Researcher: The target is a response regulator receiver domain-containing protein from Paraburkholderia.

Target sequence: MTMTHTMPAIRVLLVDDNADATAALGTLLELEGHEVKRAQSGPDALSIVESFTPDVALIDITMPGMDGIELAQLLRLRAQCSQTKLVALTGYTDAASRFQTDERVFDCHLTKPLSLDDLADVMRRS

Starting binder sequence: MSEISSEELVRRAEELIEEYIKENPDEFSNYTAKLEMSAKRLAMFELTSNDGERMYLLAVAEKDKVEVFNLAPDFVDLIKEHIRRLRRR

Co-folded model of the target and the binder:
Amino acid sequence: MTMTHTMPAIRVLLVDDNADATAALGTLLELEGHEVKRAQSGPDALSIVESFTPDVALIDITMPGMDGIELAQLLRLRAQCSQTKLVALTGYTDAASRFQTDERVFDCHLTKPLSLDDLADVMRRS
Amino acid sequence: MSEISSEELVRRAEELIEEYIKENPDEFSNYTAKLEMSAKRLAMFELTSNDGERMYLLAVAEKDKVEVFNLAPDFVDLIKEHIRRLRRR
Repeated sequence: MTMTHTMPAIRVLLVDDNADATAALGTLLELEGHEVKRAQSGPDALSIVESFTPDVALIDITMPGMDGIELAQLLRLRAQCSQTKLVALTGYTDAASRFQTDERVFDCHLTKPLSLDDLADVMRRS
Repeated sequence: MSEISSEELVRRAEELIEEYIKENPDEFSNYTAKLEMSAKRLAMFELTSNDGERMYLLAVAEKDKVEVFNLAPDFVDLIKEHIRRLRRR
């Protein structure tokens, strides 16, 4: 018996102002077969989506200089991202509180430190 | 022929890291590199200075090329777990 695709390739946008973080996570996802674009700011991410339609966007909501919630709201306004799964990355339970009390723009959240199982779960299509 | 073996990855990564340290003596003159773990297309290296400072590098085989990246501390455990799972496959 032959197994088929258990991890279909998808298009991923990573948004984190730490270049080493986007390199580490991006490398992992690329080795799993995904197409990854990396942004180190909200404006970079908005520029990327003009020509790259992600299936999943992983957004660090603690970025200095730009609110990740604001970025997610702007992505929701883009027709090319209407099917994009928006995932918040946070270091605290603060994301869960903001996710509950702020605009419910994210489809889910992951708390650092990340696990492989949690990443696999969010990479699955809706 | 399409993929570099794990042993070849480690050998080429060691050469790249050694060259990088030699070319950047202001940052790395007192560092030595040690393979921490490897599997498939990944090799993690620990760099330790004489003062006991540590950092991690990740070597990645992509087709016939080897690239080496600084590994952010927050992701060391994630990458270690990934490599462990690759060893069990």

Modeller: All the structures and binding effects discussed here are computed predictions, not laboratory measurements.

Researcher: The first step makes the binder mutations N70R and H82N. What do the original residues do?

Modeller: Asn70, on the fourth strand, rests against the target's Asp20 and hydrogen-bonds to it. His82, on the second helix, touches the target's Leu28 and Leu116 and hydrogen-bonds to its Glu32. The variant ranks worse, so the starting sequence stays as the working design. No reliable bound arrangement emerges. Both hydrogen bonds may be disturbed, but the effects of the mutations cannot be separated.

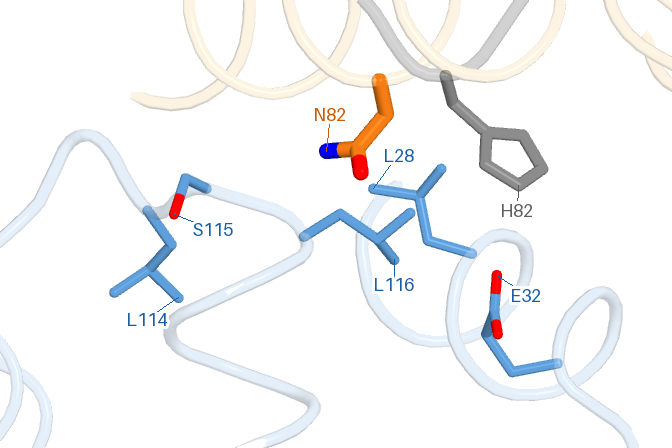
Binder mutation H82N, with the old side chain in gray, the new one in orange, and target residues including Leu28, Glu32 and Leu116 in blue. In every panel, a dashed line is a polar contact in that particular model; only those that persist from model to model count as bonds in the text.

Researcher: What if N70R is paired with F75V?

Modeller: Besides replacing the partner of the target's Asp20, this changes Phe75 on the second helix, whose ring lies against the target's Ala21, Ala24 and Leu25. Predicted binding is reduced, and the binder's placement is uncertain. Valine may cover that nonpolar patch poorly, though Arg70 could also be responsible.

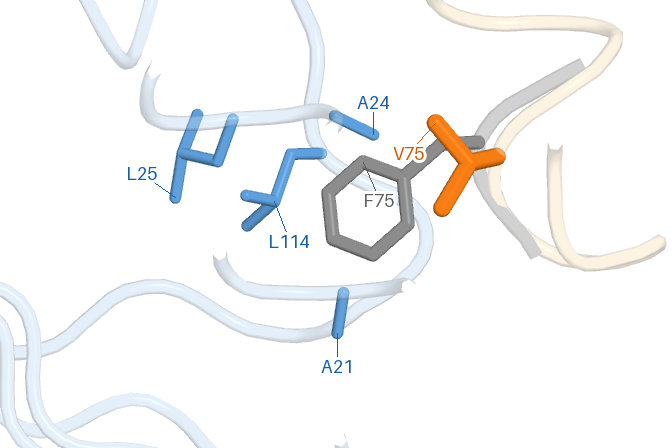
F75V laid onto the working design's pose, beside target Ala21, Ala24 and Leu25.

Researcher: And F75L with E81K?

Modeller: Phe75 covers that same patch, while Glu81, farther along the helix, touches the target's Leu116. This is a predicted loss. The pair removes a ring and reverses a charge, and without a dependable complex I cannot say which matters.

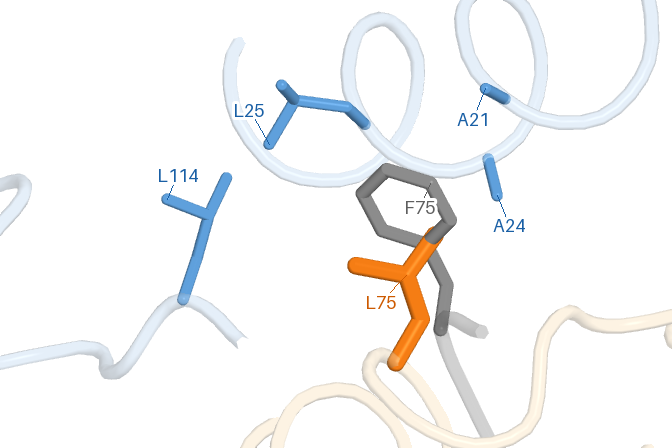
F75L with target Ala21, Ala24, Leu25 and Leu114.

Researcher: How do A72R and I79V fare?

Modeller: Ala72 sits in a loop against the target's Asp20, and Ile79, on the second helix, meets the target's Leu28. The combination is predicted to be damaging. Arginine might seem a natural partner for aspartate, but there is no trustworthy pose to show such a pairing. The shorter valine may also give up some packing.

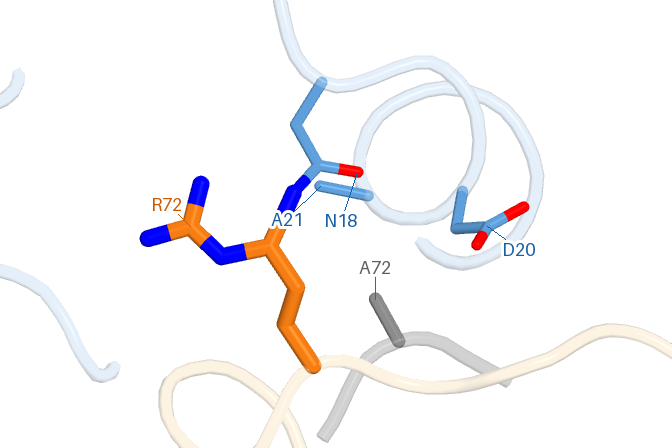
A72R near target Asn18, Asp20 and Ala21.

Researcher: What about L71F alone?

Modeller: Leu71 is a loop residue that only grazes the target's Ala24. Phenylalanine there ranks worse, leaving the docking unresolved. So slight an original contact does not explain the loss; perhaps leucine helps shape the loop.

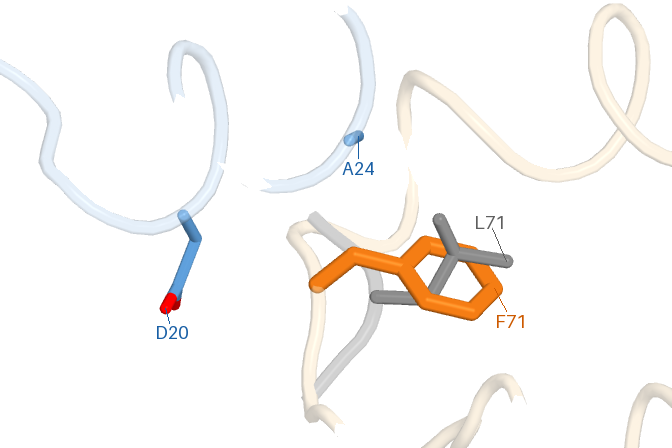
L71F superimposed on the working design's pose, with target Asp20 and Ala24.

Researcher: The next step combines N70H and F75L.

Modeller: These replace the asparagine bonded to the target's Asp20 and the ring over its Ala21, Ala24 and Leu25. Predicted binding is reduced, with no clear placement for the binder. Histidine can form hydrogen bonds, but its geometry differs from asparagine's, and either mutation could contribute.

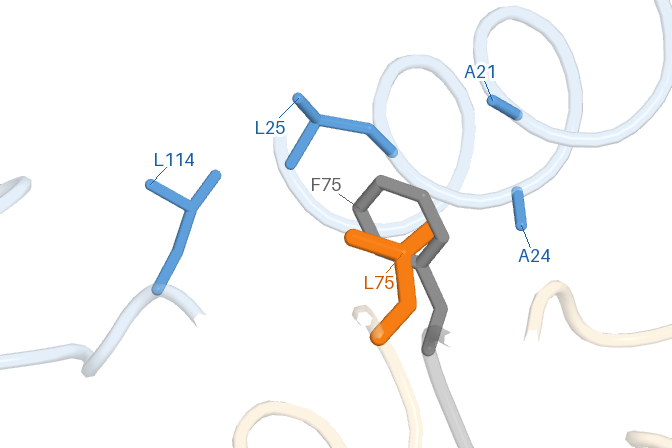
F75L beside target Ala21, Ala24, Leu25 and Leu114.

Researcher: What does F75L do by itself?

Modeller: Here only the ring on the target's Ala21, Ala24 and Leu25 is exchanged. The result is a predicted loss, and the new contacts cannot be read reliably. Since leucine is also hydrophobic, I infer that this particular working design depends on phenylalanine's size or shape.

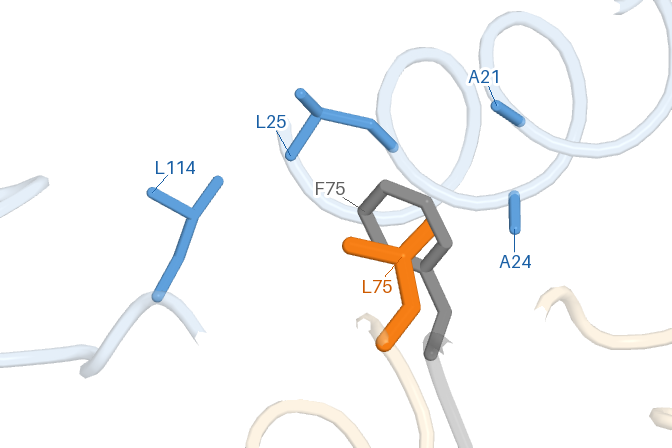
F75L and the target patch of Ala21, Ala24, Leu25 and Leu114.

Researcher: And F75Q together with L78I?

Modeller: Leu78 lies a helical turn beyond Phe75 and its patch, touching the target's Leu28, Leu114, Ser115 and Leu116. The pair ranks worse and yields no convincing complex. Glutamine brings a polar amide to a nonpolar surface, while isoleucine branches closer to the backbone than leucine does. Either could upset the fit.

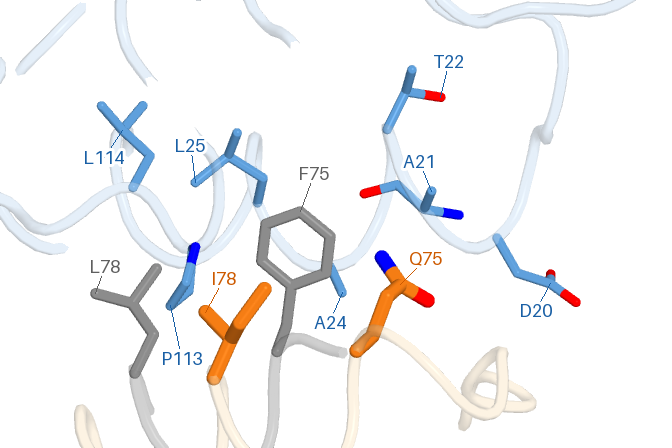
L78I and F75Q with target residues including Ala21, Ala24, Leu25 and Leu114.

Researcher: How does F75T compare with the working design?

Modeller: It puts a small, polar, branched side chain where the ring meets the target's Ala21, Ala24 and Leu25. That is predicted to be damaging, so the starting sequence remains in place. The bound position is uncertain, but threonine plausibly offers too little nonpolar surface, and it is less suited to helices.

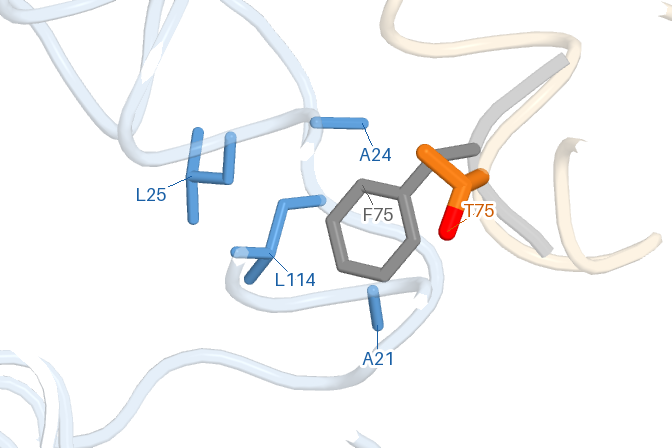
F75T facing target Ala21, Ala24 and Leu25.

Researcher: What happens with E62R?

Modeller: Glu62, on the third strand, has no consistent contact with the target. Predicted binding is greatly improved, and E62R enters the working design. Arg62 hydrogen-bonds to the target's Thr27 and forms a salt bridge with its Glu30. A long, positive side chain probably suits this acidic spot, which would tend to repel glutamate. The target's Arg38 is also close, but the new attractions apparently outweigh that like charge.

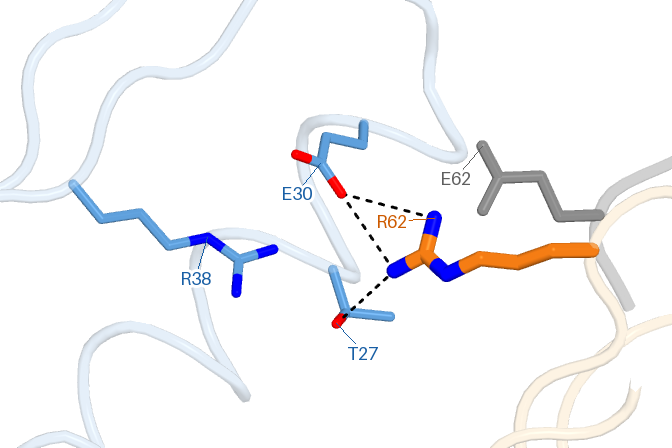
E62R with target Thr27, Glu30 and Arg38.

Researcher: From there, what do L42F and R89Y do?

Modeller: Leu42, on the second strand, leans on the target's Leu31, and Arg89, at the binder's tail, brushes the target's Glu32. This variant ranks worse and is set aside. Phe42 still meets Leu31, Tyr89 finds no lasting partner, and the binder's Leu78 gains contact with the target's Leu119. Losing a positive charge near Glu32 may matter, but the contacts do not settle the cause.

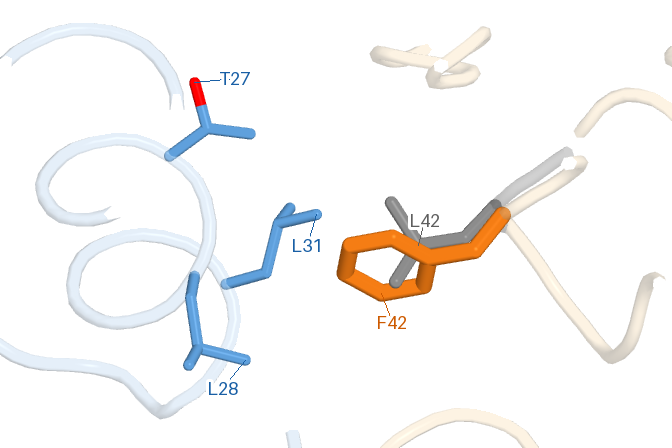
L42F beside target Thr27, Leu28 and Leu31.

Researcher: What about L71K?

Modeller: This swaps the loop leucine that skims the target's Ala24 for a flexible, charged residue. The predicted loss is large, and the binder has no well-defined position. Leucine's nonpolar side chain may support the binder's own structure, which would make it more important than its target contact suggests.

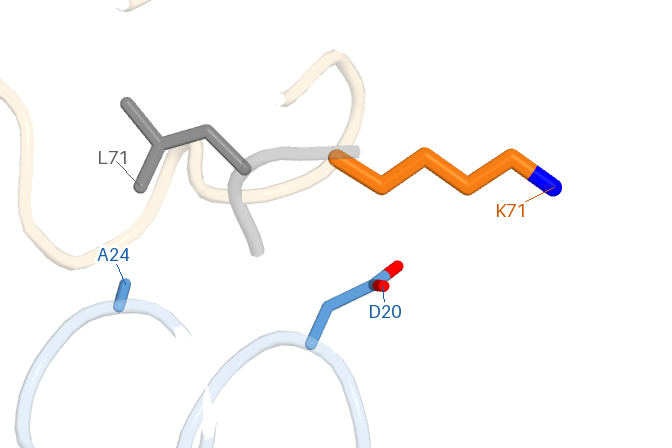
L71K near target Asp20 and Ala24.

Researcher: The next step brings R41Q and A72P.

Modeller: Both are in loops, where Arg41 hardly reaches the target's Leu31 and Ala72 touches the target's Asp20. The pair is predicted to be advantageous, and both join E62R in the working design. Gln41 now lies against Leu31, and Pro72 meets the target's Ala21 as well as Asp20. Meanwhile, the binder's Val60 loses the target's Leu31, and the binder's Phe69 loses the target's Thr27. Proline may stiffen the loop while adding nonpolar surface, but neither mutation can take sole credit.

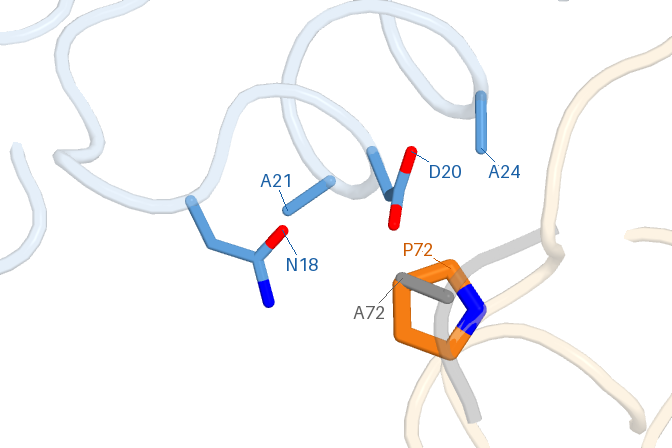
A72P with target Asn18, Asp20, Ala21 and Ala24.

Researcher: How do L71W and H82R turn out?

Modeller: Leu71 has only its glancing contact with the target's Ala24. His82 sits against the target's Leu28, Glu32 and Leu116, hydrogen-bonding to Glu32. The variant ranks far worse and is not kept.

Locally it looks attractive. Trp71 and the binder's Pro72 both press on Ala24, and Arg82 keeps histidine's neighbours while making a salt bridge with Glu32. Elsewhere, however, the binder's Gln41 leaves the target's Leu31, and the target's Thr27 loses its packing with binder Val60 and its hydrogen bond with binder Arg62. The larger side chains may shift the binder, costing more than they add.

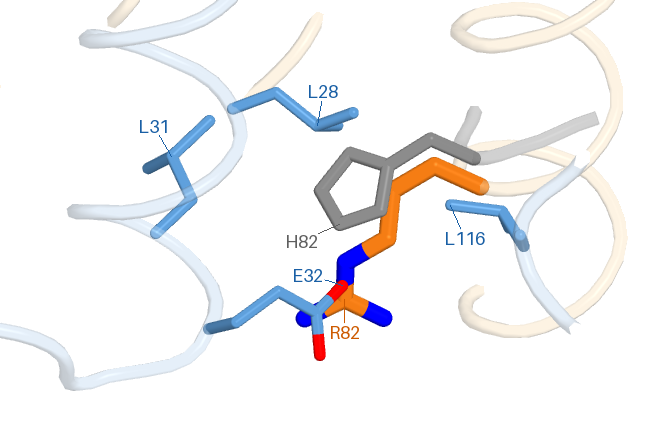
H82R among target Leu28, Leu31, Glu32 and Leu116.

Researcher: What about F75L together with I79L?

Modeller: Phe75 still covers the target's Ala21, Ala24 and Leu25, and Ile79 touches the target's Leu28. This is a predicted gain, and both mutations are carried into the working design. Leu75 retains only Ala21, Leu79 stays on Leu28, and the binder's Asp74 no longer packs against the target's Lys112, so the contacts do not explain the improvement.

F75L alone ranks worse in the starting sequence, which suggests that context matters. Leu79 may fit the helix better, or the mutations already adopted may make the ring dispensable.

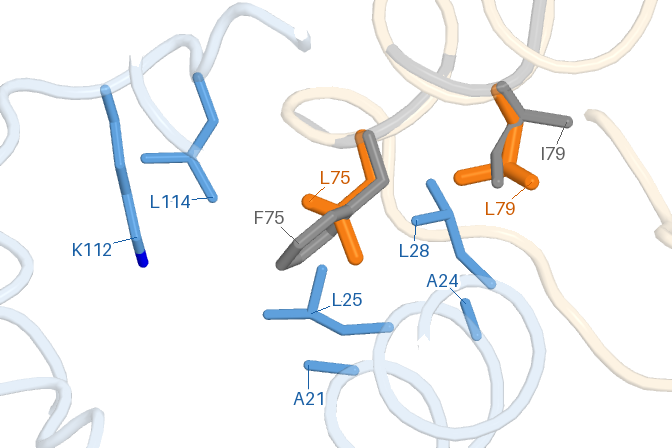
F75L and I79L with target residues including Ala21, Leu25, Leu28 and Lys112.

Researcher: And L79A with H82Q?

Modeller: Leu79 rests on the target's Leu28, while His82 touches the target's Leu28, Leu31 and Leu116 and hydrogen-bonds to its Glu32. Predicted binding is reduced, so the working design stands. Ala79 scarcely reaches Leu28. Gln82 keeps the Glu32 bond, touches Leu28 and hydrogen-bonds to its backbone, but leaves the other leucines.

The binder's Leu58, Phe69 and Leu75 pick up the target's Leu28, Thr27 and Leu25, respectively. However, the salt bridges from binder Arg85 to target Asp117 and from binder Arg89 to target Glu32 disappear. Thinner packing at the mutated positions and the lost charge pairs probably outweigh the additions.

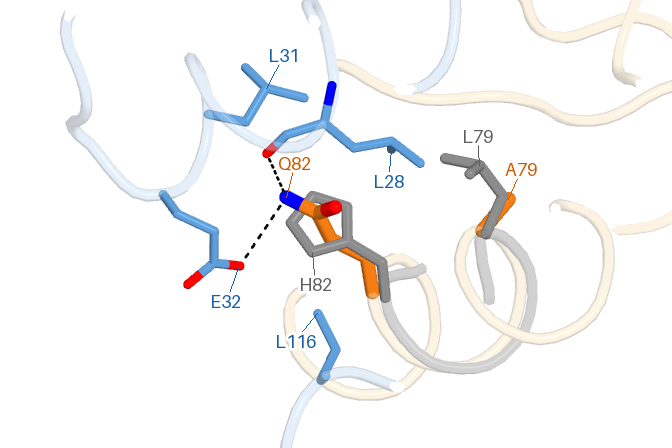
H82Q and L79A with target Leu28, Leu31, Glu32 and Leu116.

Researcher: Which design is best overall?

Modeller: The one carrying R41Q, E62R, A72P, F75L and I79L. It ranks far better than the start, and its interface is predicted with confidence.

Final binder sequence: MSEISSEELVRRAEELIEEYIKENPDEFSNYTAKLEMSAKQLAMFELTSNDGERMYLLAVARKDKVEVFNLPPDLVDLLKEHIRRLRRR

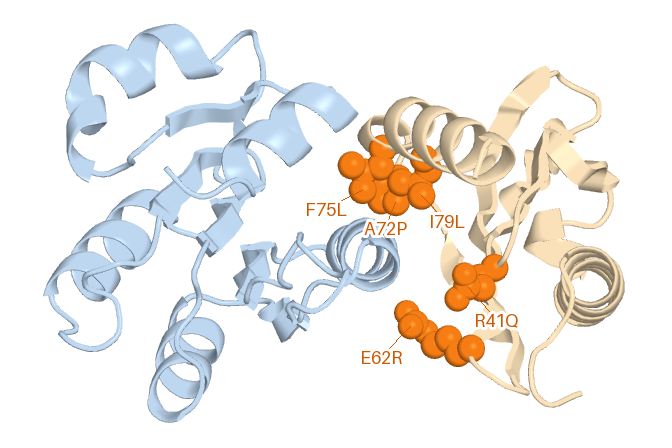
The whole final complex, with the target in pale blue, the binder in pale orange and the side chains that differ from the start as orange spheres.

Researcher: What does this target want from a binder?

Modeller: The predictions favor a nonpolar centre bordered by complementary charges. On the binder's second helix, leucines at 75, 78 and 79 cover the target's Ala21, Leu28, Leu114, Leu116 and Leu119. The binder's His82 combines packing against leucines with a hydrogen bond to the target's Glu32. Alongside, binder Gln41 and Leu42 meet target Leu31, while binder Val60, Phe69, Asn70 and Pro72 line the target helix from Asp20 to Thr27.

At the border, the clearest predicted gain comes from arginine at binder position 62, reaching the target's Thr27 and Glu30. The binder's Arg85, Arg89 and Asp74 form salt bridges with the target's Asp117, Glu32 and Lys112, respectively.

The predictions disfavor aromatic residues or lysine in place of binder Leu71, and small or polar residues at 75, where even leucine depends on the surrounding sequence. Replacing Asn70 or His82, or shrinking residue 79, also accompanies predicted losses, though only in paired mutations. Overall, they favor side chains that fill the nonpolar centre while preserving the polar contacts around it.